Target, a ParA family protein from Actinomycetes: MTHYIGILNSKGGVGKTTTAIHLAQALVPQHSVELWDADPQGSATDWAYTTEEHGQPLPFPVASVNHREISRKTTEADFVLIDTPPGNSQVLDAAADRSTILIIPTKPASLDMTRVWATLDSIPATLPAIVLLTHANPRTISYQQAIEALDQAQIAVFDTPIKNLETIKNNANTYPKDLAGYEQVAAELLNLIGDES

Starting nanobody, numbered sequentially along the chain: QVQLQESGGGLVQAGGSLRLSCAASERLSLIYAMGWFRQAPGREREFLAQIKWSSGRTYYAESVKDRTTISRDNAKNTVYLEMNNLNADDTGIYFCAARDLRWLGSDDGYHYWGQGTQVTVSS

Co-folded model of the target and the binder:
Amino acid sequence: MTHYIGILNSKGGVGKTTTAIHLAQALVPQHSVELWDADPQGSATDWAYTTEEHGQPLPFPVASVNHREISRKTTEADFVLIDTPPGNSQVLDAAADRSTILIIPTKPASLDMTRVWATLDSIPATLPAIVLLTHANPRTISYQQAIEALDQAQIAVFDTPIKNLETIKNNANTYPKDLAGYEQVAAELLNLIGDES
Amino acid sequence: QVQLQESGGGLVQAGGSLRLSCAASERLSLIYAMGWFRQAPGREREFLAQIKWSSGRTYYAESVKDRTTISRDNAKNTVYLEMNNLNADDTGIYFCAARDLRWLGSDDGYHYWGQGTQVTVSS
């Protein structure tokens, strides 16, 4: 059985493509994974191409998809990660309809947090969703305020934040050697799904 | 649907301990957290403890944290509550509850509830 994981936020620049690539790679040692790049900017597709050119291809296929392909494309993989663009209702609807679980990457800044609420309002209430805090520094007031806001609103959040911004920047368009905590995010995800696929 | 069944209630001596369990009817999938509540007669239902299913991280109500432990056994689809140094004020119906990953806004946040188990503390 294939688990479809949509990676969505209405705001750009919160780490959607980075999350898709790193999480896919964290899952690969134990599972088969495909990444479907639904963003017209094609950042995940470009990332995969660049690593191939440098002789270190990503350990999972990356395919460019439109909203119709999200609904119709079949696979034998254990996981499909769907990297979505901000603000495209057709792609968002298709990803939400196909997904087993949504991951909402967001920065802990107050403006980015309001987009979590907007993203949740734009999806079906029955669709499982969980926030991933990116660009996080747990020592900051903004991080603590974000955790408190999520807790007060009873919004699910991964316990593992993505903290190492420099590692993430250095990984861009490379084969990531340091997954910057995404291994722990993958472990939490597998526990939530409760499946060995 | 997940169905929750509490067990381990009954009569307990003051100063003693209780160990409650809550078995899920099926494998826990897409459940974010499980928790324990209690309700004494004529009082509001009171939060006791929560465990996040994904990570095992725990959270406790301040009033009971020094004598209470929540734990889980993924293989048995079971969550446990242990509470020590019981007194008469601990008498009530104890409920297991689960939060799924659906966003519920600022409401209660728990979607599934057990039917509860009676705990009575005698002197």
């Amino acid at each position: 059985m294939t688990h479809y994981i949509g990676i969505l936020n209405s705001k750009g620049g919160v780490g959607k493509t980075t999350t898709a690539i790193h999480l896919a790679q964290a899952l690969v040692p134990q599972h088969s994974v495909e990444l479907w790049d639904a963003d017209p900017q094609g950042s995940a597709t470009d990332w995969a191409y660049t690593t191939e050119e440098h002789g270190q291809p990503l350990p999972f296929p990356v395919a460019s998809v439109n909203h119709r392909e999200i609904s119709r494309k079949t696979t034998e993989a254990d996981f499909v990660l769907i990297d979505t663009p901000p603000g495209n209702s057709q792609v968002l609807d298709a990803a939400a309809d196909r997904s087993t679980i949504l991951i909402i990457p967001t920065k802990p800044a107050s403006l980015d947090m309001t987009r979590v609420w907007a993203t949740l309002d734009s999806i079906p209430a029955t669709l499982p969703a969980i926030v991933l805090l990116t660009h996080a520094n747990p020592r900051t007031i903004s991080y603590q305020q974000a955790i408190e806001a999520l807790d007060q609103a009873q919004i699910a959040v991964f316990d593992t934040p993505i903290k190492n911004l420099e590692t993430i920047k250095n990984n861009a368009n490379t084969y990531p050697k340091d997954l910057a905590g995404y291994e722990q995010v993958a472990a939490e995800l597998l526990n939530l799904i409760g499946d060995e696929s | 649907q997940v169905q929750l069944q509490e067990s381990g209630g009954g009569l307990v001596q003051a100063g003693g301990s209780l160990r409650l369990s809550c078995a899920a009817s099926e494998r826990l999938s897409l459940i974010y957290a499980m928790g324990w509540f209690r309700q004494a007669p004529g009082r509001e239902r009171e939060f006791l403890a929560q465990i996040k299913w994904s990570s095992g991280r725990t959270y406790y109500a301040e009033s009971v944290k020094d004598r209470t432990t929540i734990s889980r056994d993924n293989a048995k689809n079971t969550v446990y509550l242990e509470m020590n140094n019981l007194n008469a004020d601990d008498t009530g119906i104890y409920f297991c509850a689960a939060r799924d990953l659906r966003w519920l806004g600022s409401d209660d946040g728990y979607h599934y509830w057990g039917q509860g188990t009676q705990v009575t503390v005698s002197s």

All structures and outcomes here are computed, and none has been tested by experiment.

## Round 1

The binder takes K52Y and S54G in CDR2, and R102Y in CDR3. K52 makes a salt bridge with target D159 and a hydrogen bond to the V157 backbone. S54 rests against target E188 and L192, and R102 against T126.

Together, the swaps boost predicted binding, and this variant becomes the parent, the base for further swaps. Y52 lies against target D159 and hydrogen-bonds to E188, G54 keeps a backbone hydrogen bond to N191, and Y102 covers P128 as well as T126. Aromatic rings suit proline, but the credit cannot be divided.

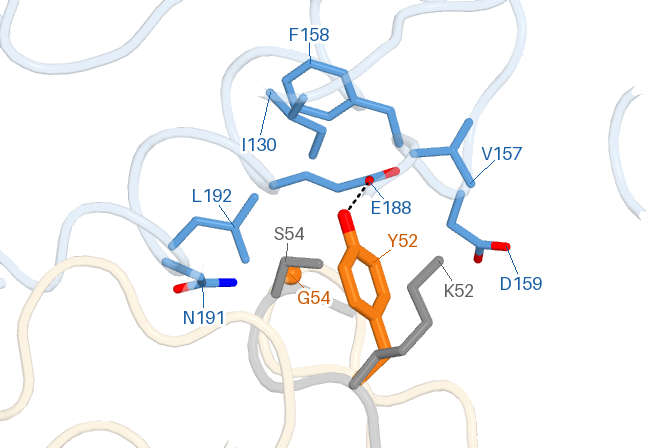
Binder S54G and K52Y near target D159, E188 and N191, with old side chains gray, new ones orange and target residues blue. Only one of the repeated predictions is pictured each time, with dashes for its possible hydrogen bonds; only those that persist from model to model count as bonds in the text.

## Round 2

The swaps are S29R in CDR1 and D107N in CDR3. S29 grazes target L192 and I193, and D107 grazes Q154.

Set against the parent, this variant is a stronger predicted binder and replaces it. R29 only brushes target I193 and N107 has no lasting partner, so contacts do not explain the gain.

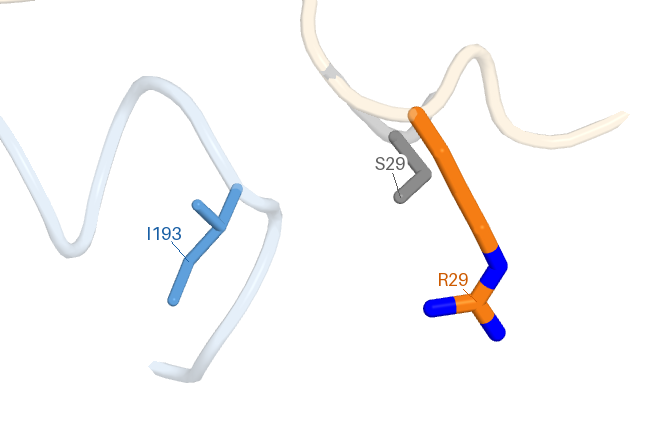
Binder S29R beside target I193.

## Round 3

G54S is paired with Y102T. G54 hydrogen-bonds through its backbone to target N191, and Y102 lies along the target's T126–P128 loop.

The modelled complex seems far more loosely bound. T102 reaches only target T126. S54 regains E188 and L192, while binder Y52 loses D159 and E188. Serine may displace the neighboring tyrosine, though the smaller side chain at 102 could also matter.

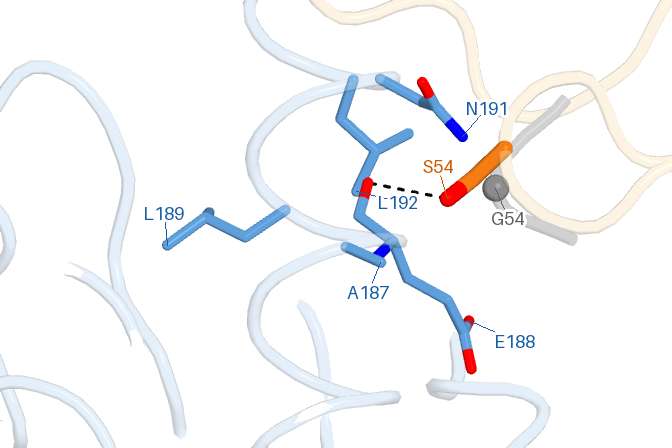
Binder G54S near target E188, N191 and L192.

## Round 4

G54S now comes with L30G in CDR1. L30 sits against target P128 and I193, and G54 has its backbone bond to N191.

The binder is predicted to be much weaker than the parent, and it cannot be placed reliably on the target. Glycine at 30 presumably leaves a hydrophobic patch uncovered, but its effect is entangled with that of S54.

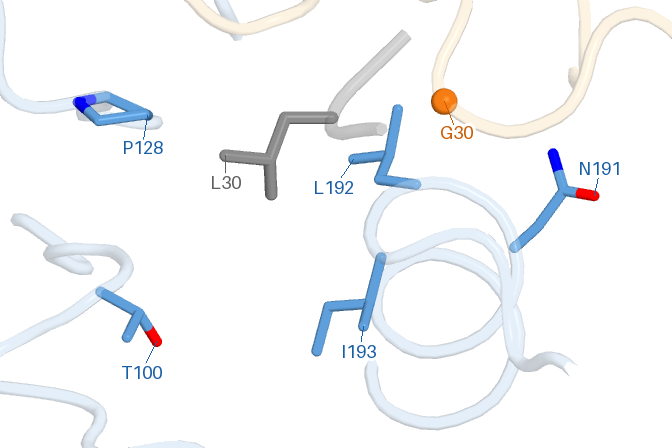
Binder L30G near target P128 and I193.

## Round 5

The swaps are L30V and, in CDR2, W53D. L30 contacts target P128 and I193, while W53 skims N191 and L192.

The complex is expected to form far less readily, and no dependable binding arrangement emerges. Valine may be too short for the patch, or aspartate may be unwelcome near the target's acidic E188 and D159.

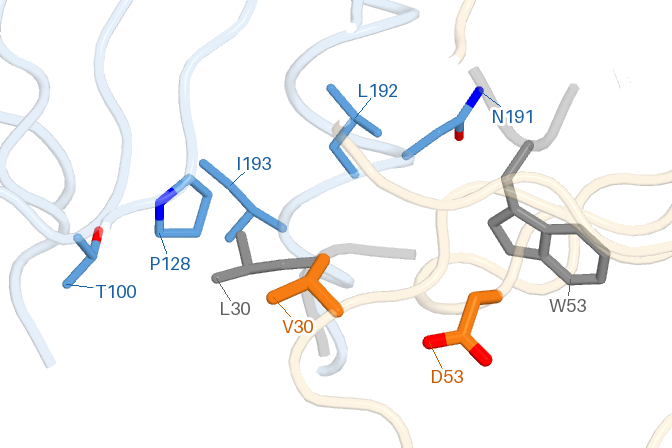
Binder L30V and W53D near target P128, N191, L192 and I193.

## Round 6

Y52V is tested alone. Y52 lies against target D159 and E188, hydrogen-bonding to the latter.

Relative to the parent, predicted binding is severely impaired. V52 hardly reaches target D159, and binder Y32 loses its hydrogen bond to the V157 backbone. This acidic spot apparently needs more reach or polarity than valine offers.

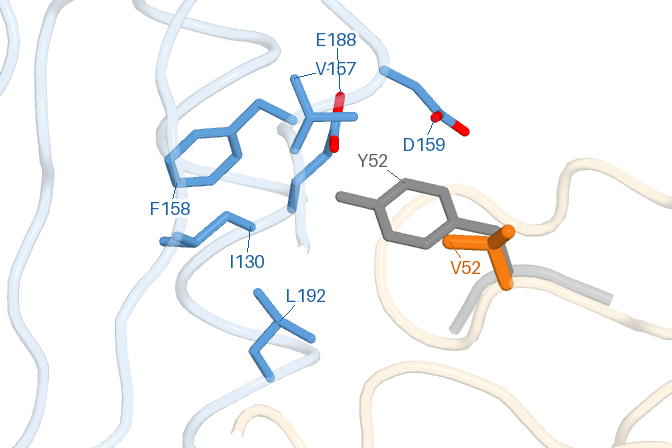
Binder Y52V near target V157, D159 and E188.

## Round 7

CDR3 takes L101F and L104T. L101 sits against target P128 and I130 and makes a backbone hydrogen bond with A129. L104 touches target A125.

The swaps leave predicted binding about as it was, and the parent stays. F101 adds target I101, A156 and L192 but gives up the backbone bond. T104 comes away from the target, and binder Y102 loses L127 and P128. The gains and losses may cancel.

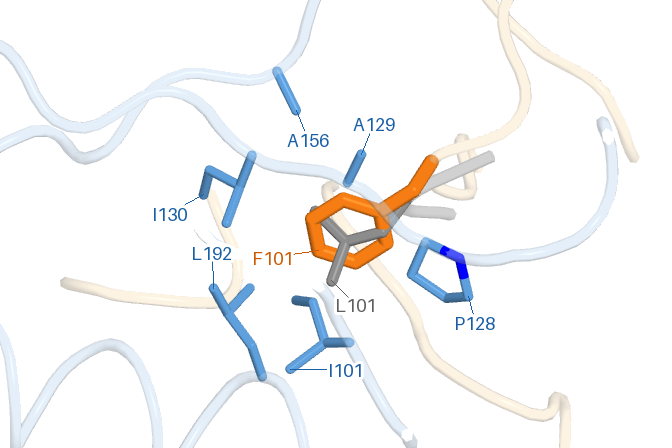
Binder L101F among target I101, P128, I130, A156 and L192.

## Round 8

The single swap is G105R in CDR3, where glycine makes no consistent contact with the target.

This variant is a stronger predicted binder and becomes the parent. R105 lies against target L120, A125 and I155 and hydrogen-bonds to the backbone of P124, A125 and L127. Arginine likely fits because its long stem covers nonpolar surface while its tip donates to exposed carbonyls. The gain comes despite lost hydrogen bonds elsewhere, including that of binder L101 to target A129.

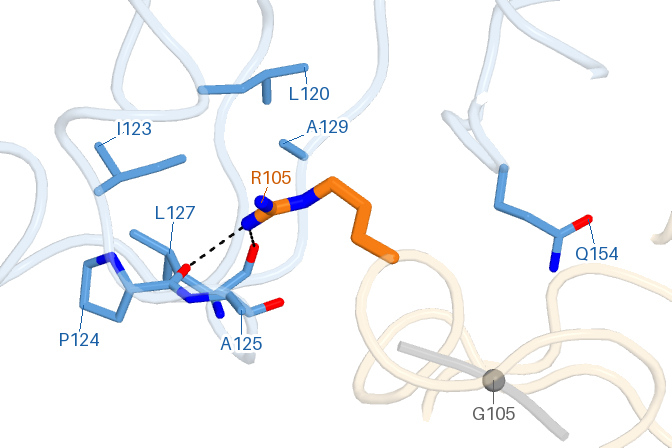
Binder G105R near target L120, P124, A125 and L127, with the old binder laid onto the new pose.

## Round 9

G54S is combined with R105G. G54 bonds to target N191, and R105 engages L120, I155 and the backbone around A125.

The modelled complex seems much more loosely bound, and the binder shifts position. G105 holds nothing, while S54 hydrogen-bonds to target E188 and binder Y52 again loses E188 and D159. Undoing the helpful arginine probably hurts, and the serine may add to the cost.

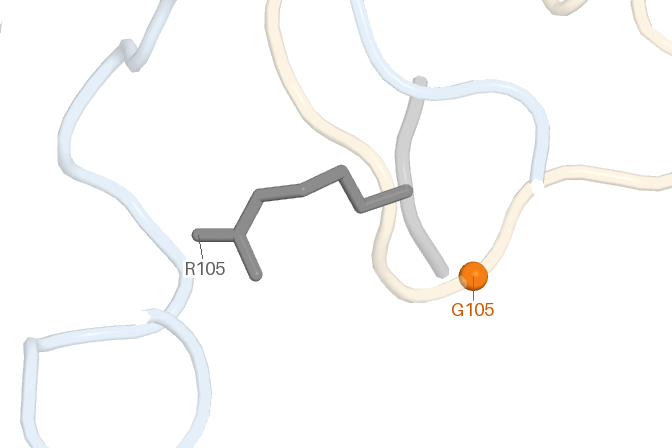
Binder R105G, with the old binder laid onto the new pose and no target residue close enough to draw.

## Round 10

Y52V is combined with R105W. Y52 contacts target D159 and E188, and R105 bonds to the backbone around A125.

The binder is predicted to be far weaker than the parent. V52 just grazes target D159, and W105 finds no stable contact, suggesting that bulk cannot replace arginine's hydrogen bonding. Y52V was already costly alone, so tryptophan's share is uncertain.

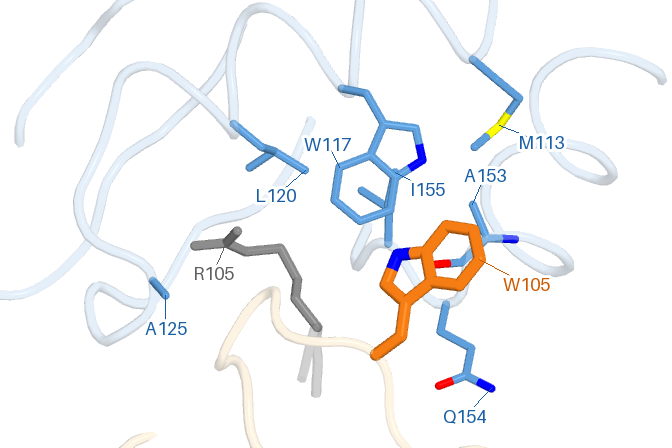
Binder R105W near target W117, L120, A125 and I155.

## Round 11

CDR3 takes R105V and N107F. R105 spans target L120, I155 and the A125 loop, while N107 brushes Q154.

The complex is expected to form less readily. V105 only skims target A153 and Q154, and F107 settles on nothing. Losing arginine's reach and hydrogen bonds is a plausible cause, though neither swap is isolated.

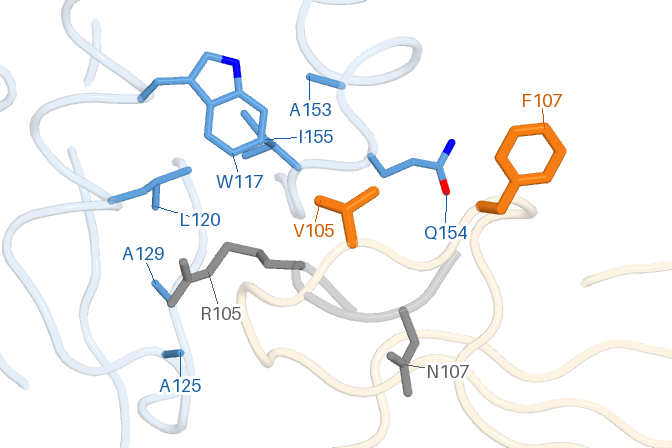
Binder R105V and N107F near target L120, A125, A153 and Q154.

## Round 12

The swaps are G54K and Y102W. G54 has its backbone bond to target N191, and Y102 rests on P128.

Predicted binding is badly impaired relative to the parent, and the binder's placement is uncertain. Lysine may crowd the target's E188–L192 helix, consistent with the serine variants, or tryptophan may fit the loop poorly.

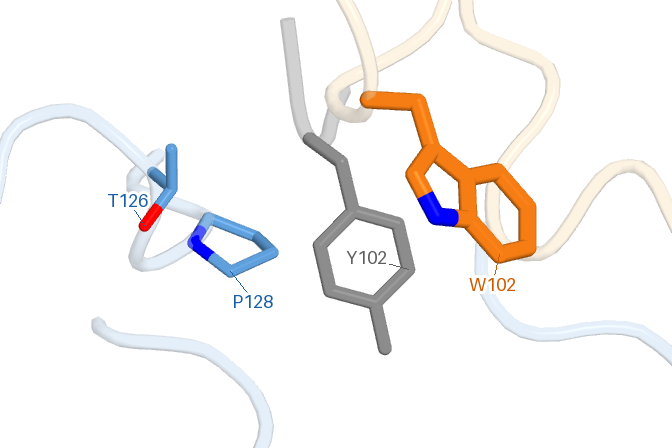
Binder Y102W near target T126 and P128, with the variant laid onto the earlier design's pose.

## Round 13

Y52E is paired with L101I. Y52 contacts target D159 and E188, and binder L101 touches target I101 and P128.

The swaps sharply reduce predicted binding, leaving no trustworthy model of the complex. Glutamate would put a negative charge beside acidic residues, making repulsion a likely cause. Isoleucine's branching near the backbone could also contribute.

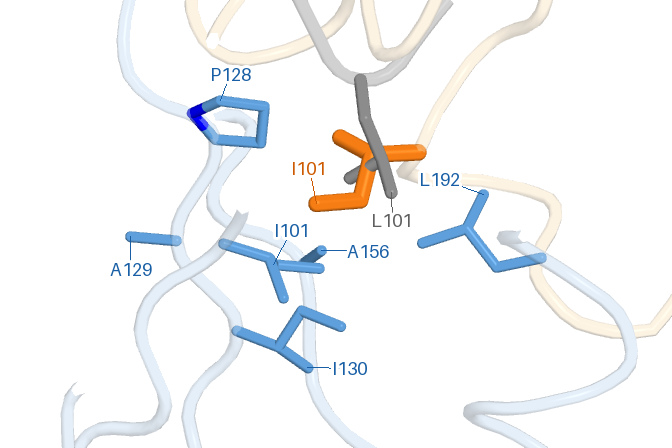
Binder L101I near target I101, P128, A129 and I130.

## Round 14

The swaps are L30Y in CDR1 and G109F in CDR3. L30 sits against target P128 and I193, and G109 grazes Q154.

This variant is a stronger predicted binder than the parent and takes its place. Y30 keeps the same partners, perhaps covering them more fully, and F109 still only grazes Q154. Binder Y32, R99 and L101 gain hydrogen bonds to the backbone of target V157, Q154 and A129, respectively, while Y52 lets go of D159 and E188. Better overall seating may explain the gain, which cannot be assigned to either swap.

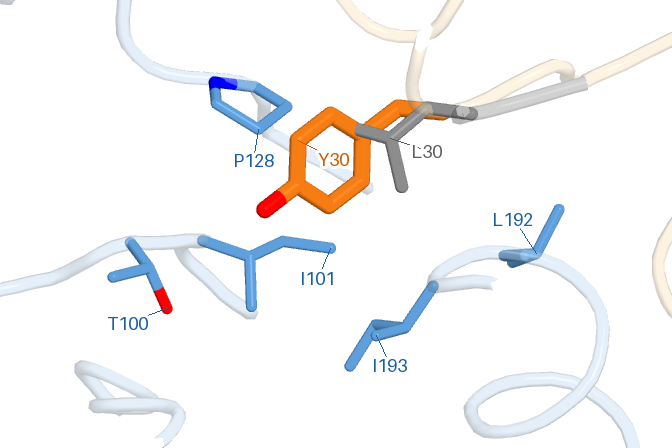
Binder L30Y near target P128 and I193.

## Round 15

CDR3 takes L101V, Y102F and W103Y. L101 contacts target P128, I130 and L192, and Y102 lines T126–P128. W103 lies against target W117, L120 and I155 and hydrogen-bonds to D121.

The modelled complex seems more loosely bound, so the parent stays. F102 keeps the loop contacts. V101 retains the backbone bond to target A129 but trades I130 and L192 for A156, and Y103 loses W117 and D121. The smaller side chains at 101 and 103 are the likelier causes.

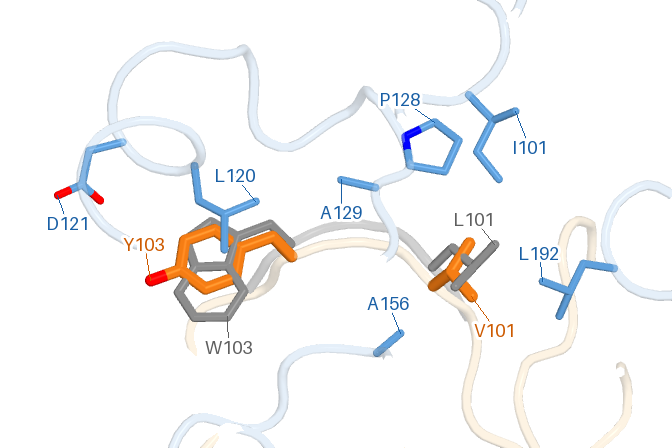
Binder W103Y and L101V near target L120, D121, P128 and L192.

## What the predictions favor

The best design comes from round 14 and carries S29R, L30Y, K52Y, S54G, R102Y, G105R, D107N and G109F. Its interface is modelled with confidence, and its predicted binding is far better than the starting nanobody's.

Final sequence: QVQLQESGGGLVQAGGSLRLSCAASERLRYIYAMGWFRQAPGREREFLAQIYWGSGRTYYAESVKDRTTISRDNAKNTVYLEMNNLNADDTGIYFCAARDLYWLRSNDFYHYWGQGTQVTVSS

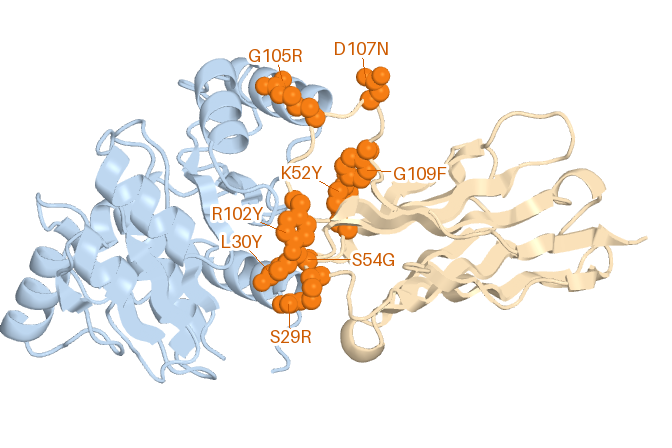
The final complex, with the target pale blue, the binder pale orange and side chains that differ from the start as orange spheres.

The predictions favor sizeable hydrophobic side chains around target P128: tyrosine at binder position 30 reaching I193, leucine at 101 reaching I130 and L192, and an aromatic ring at 102 along the loop. Binder Y32, G54, R99, L101 and N107 add hydrogen bonds involving backbone atoms.

At the target's W117–D121 helix, they favor tryptophan at 103 and arginine at 105. In the final model, R105 has moved from the A125 loop to touch W117 and form a salt bridge with D121. Target D159 is met by a hydrogen bond from binder S55 and a salt bridge from R57, neither tested by a swap. Tyrosine at 52 is preferred to valine, although its direct contacts do not persist.

The clearest thing to avoid is valine at 52. On the evidence of combined swaps, the predictions also disfavor acidic residues at 52 or 53, serine or lysine in place of G54, smaller side chains at 30 or 101–103, and the loss of R105.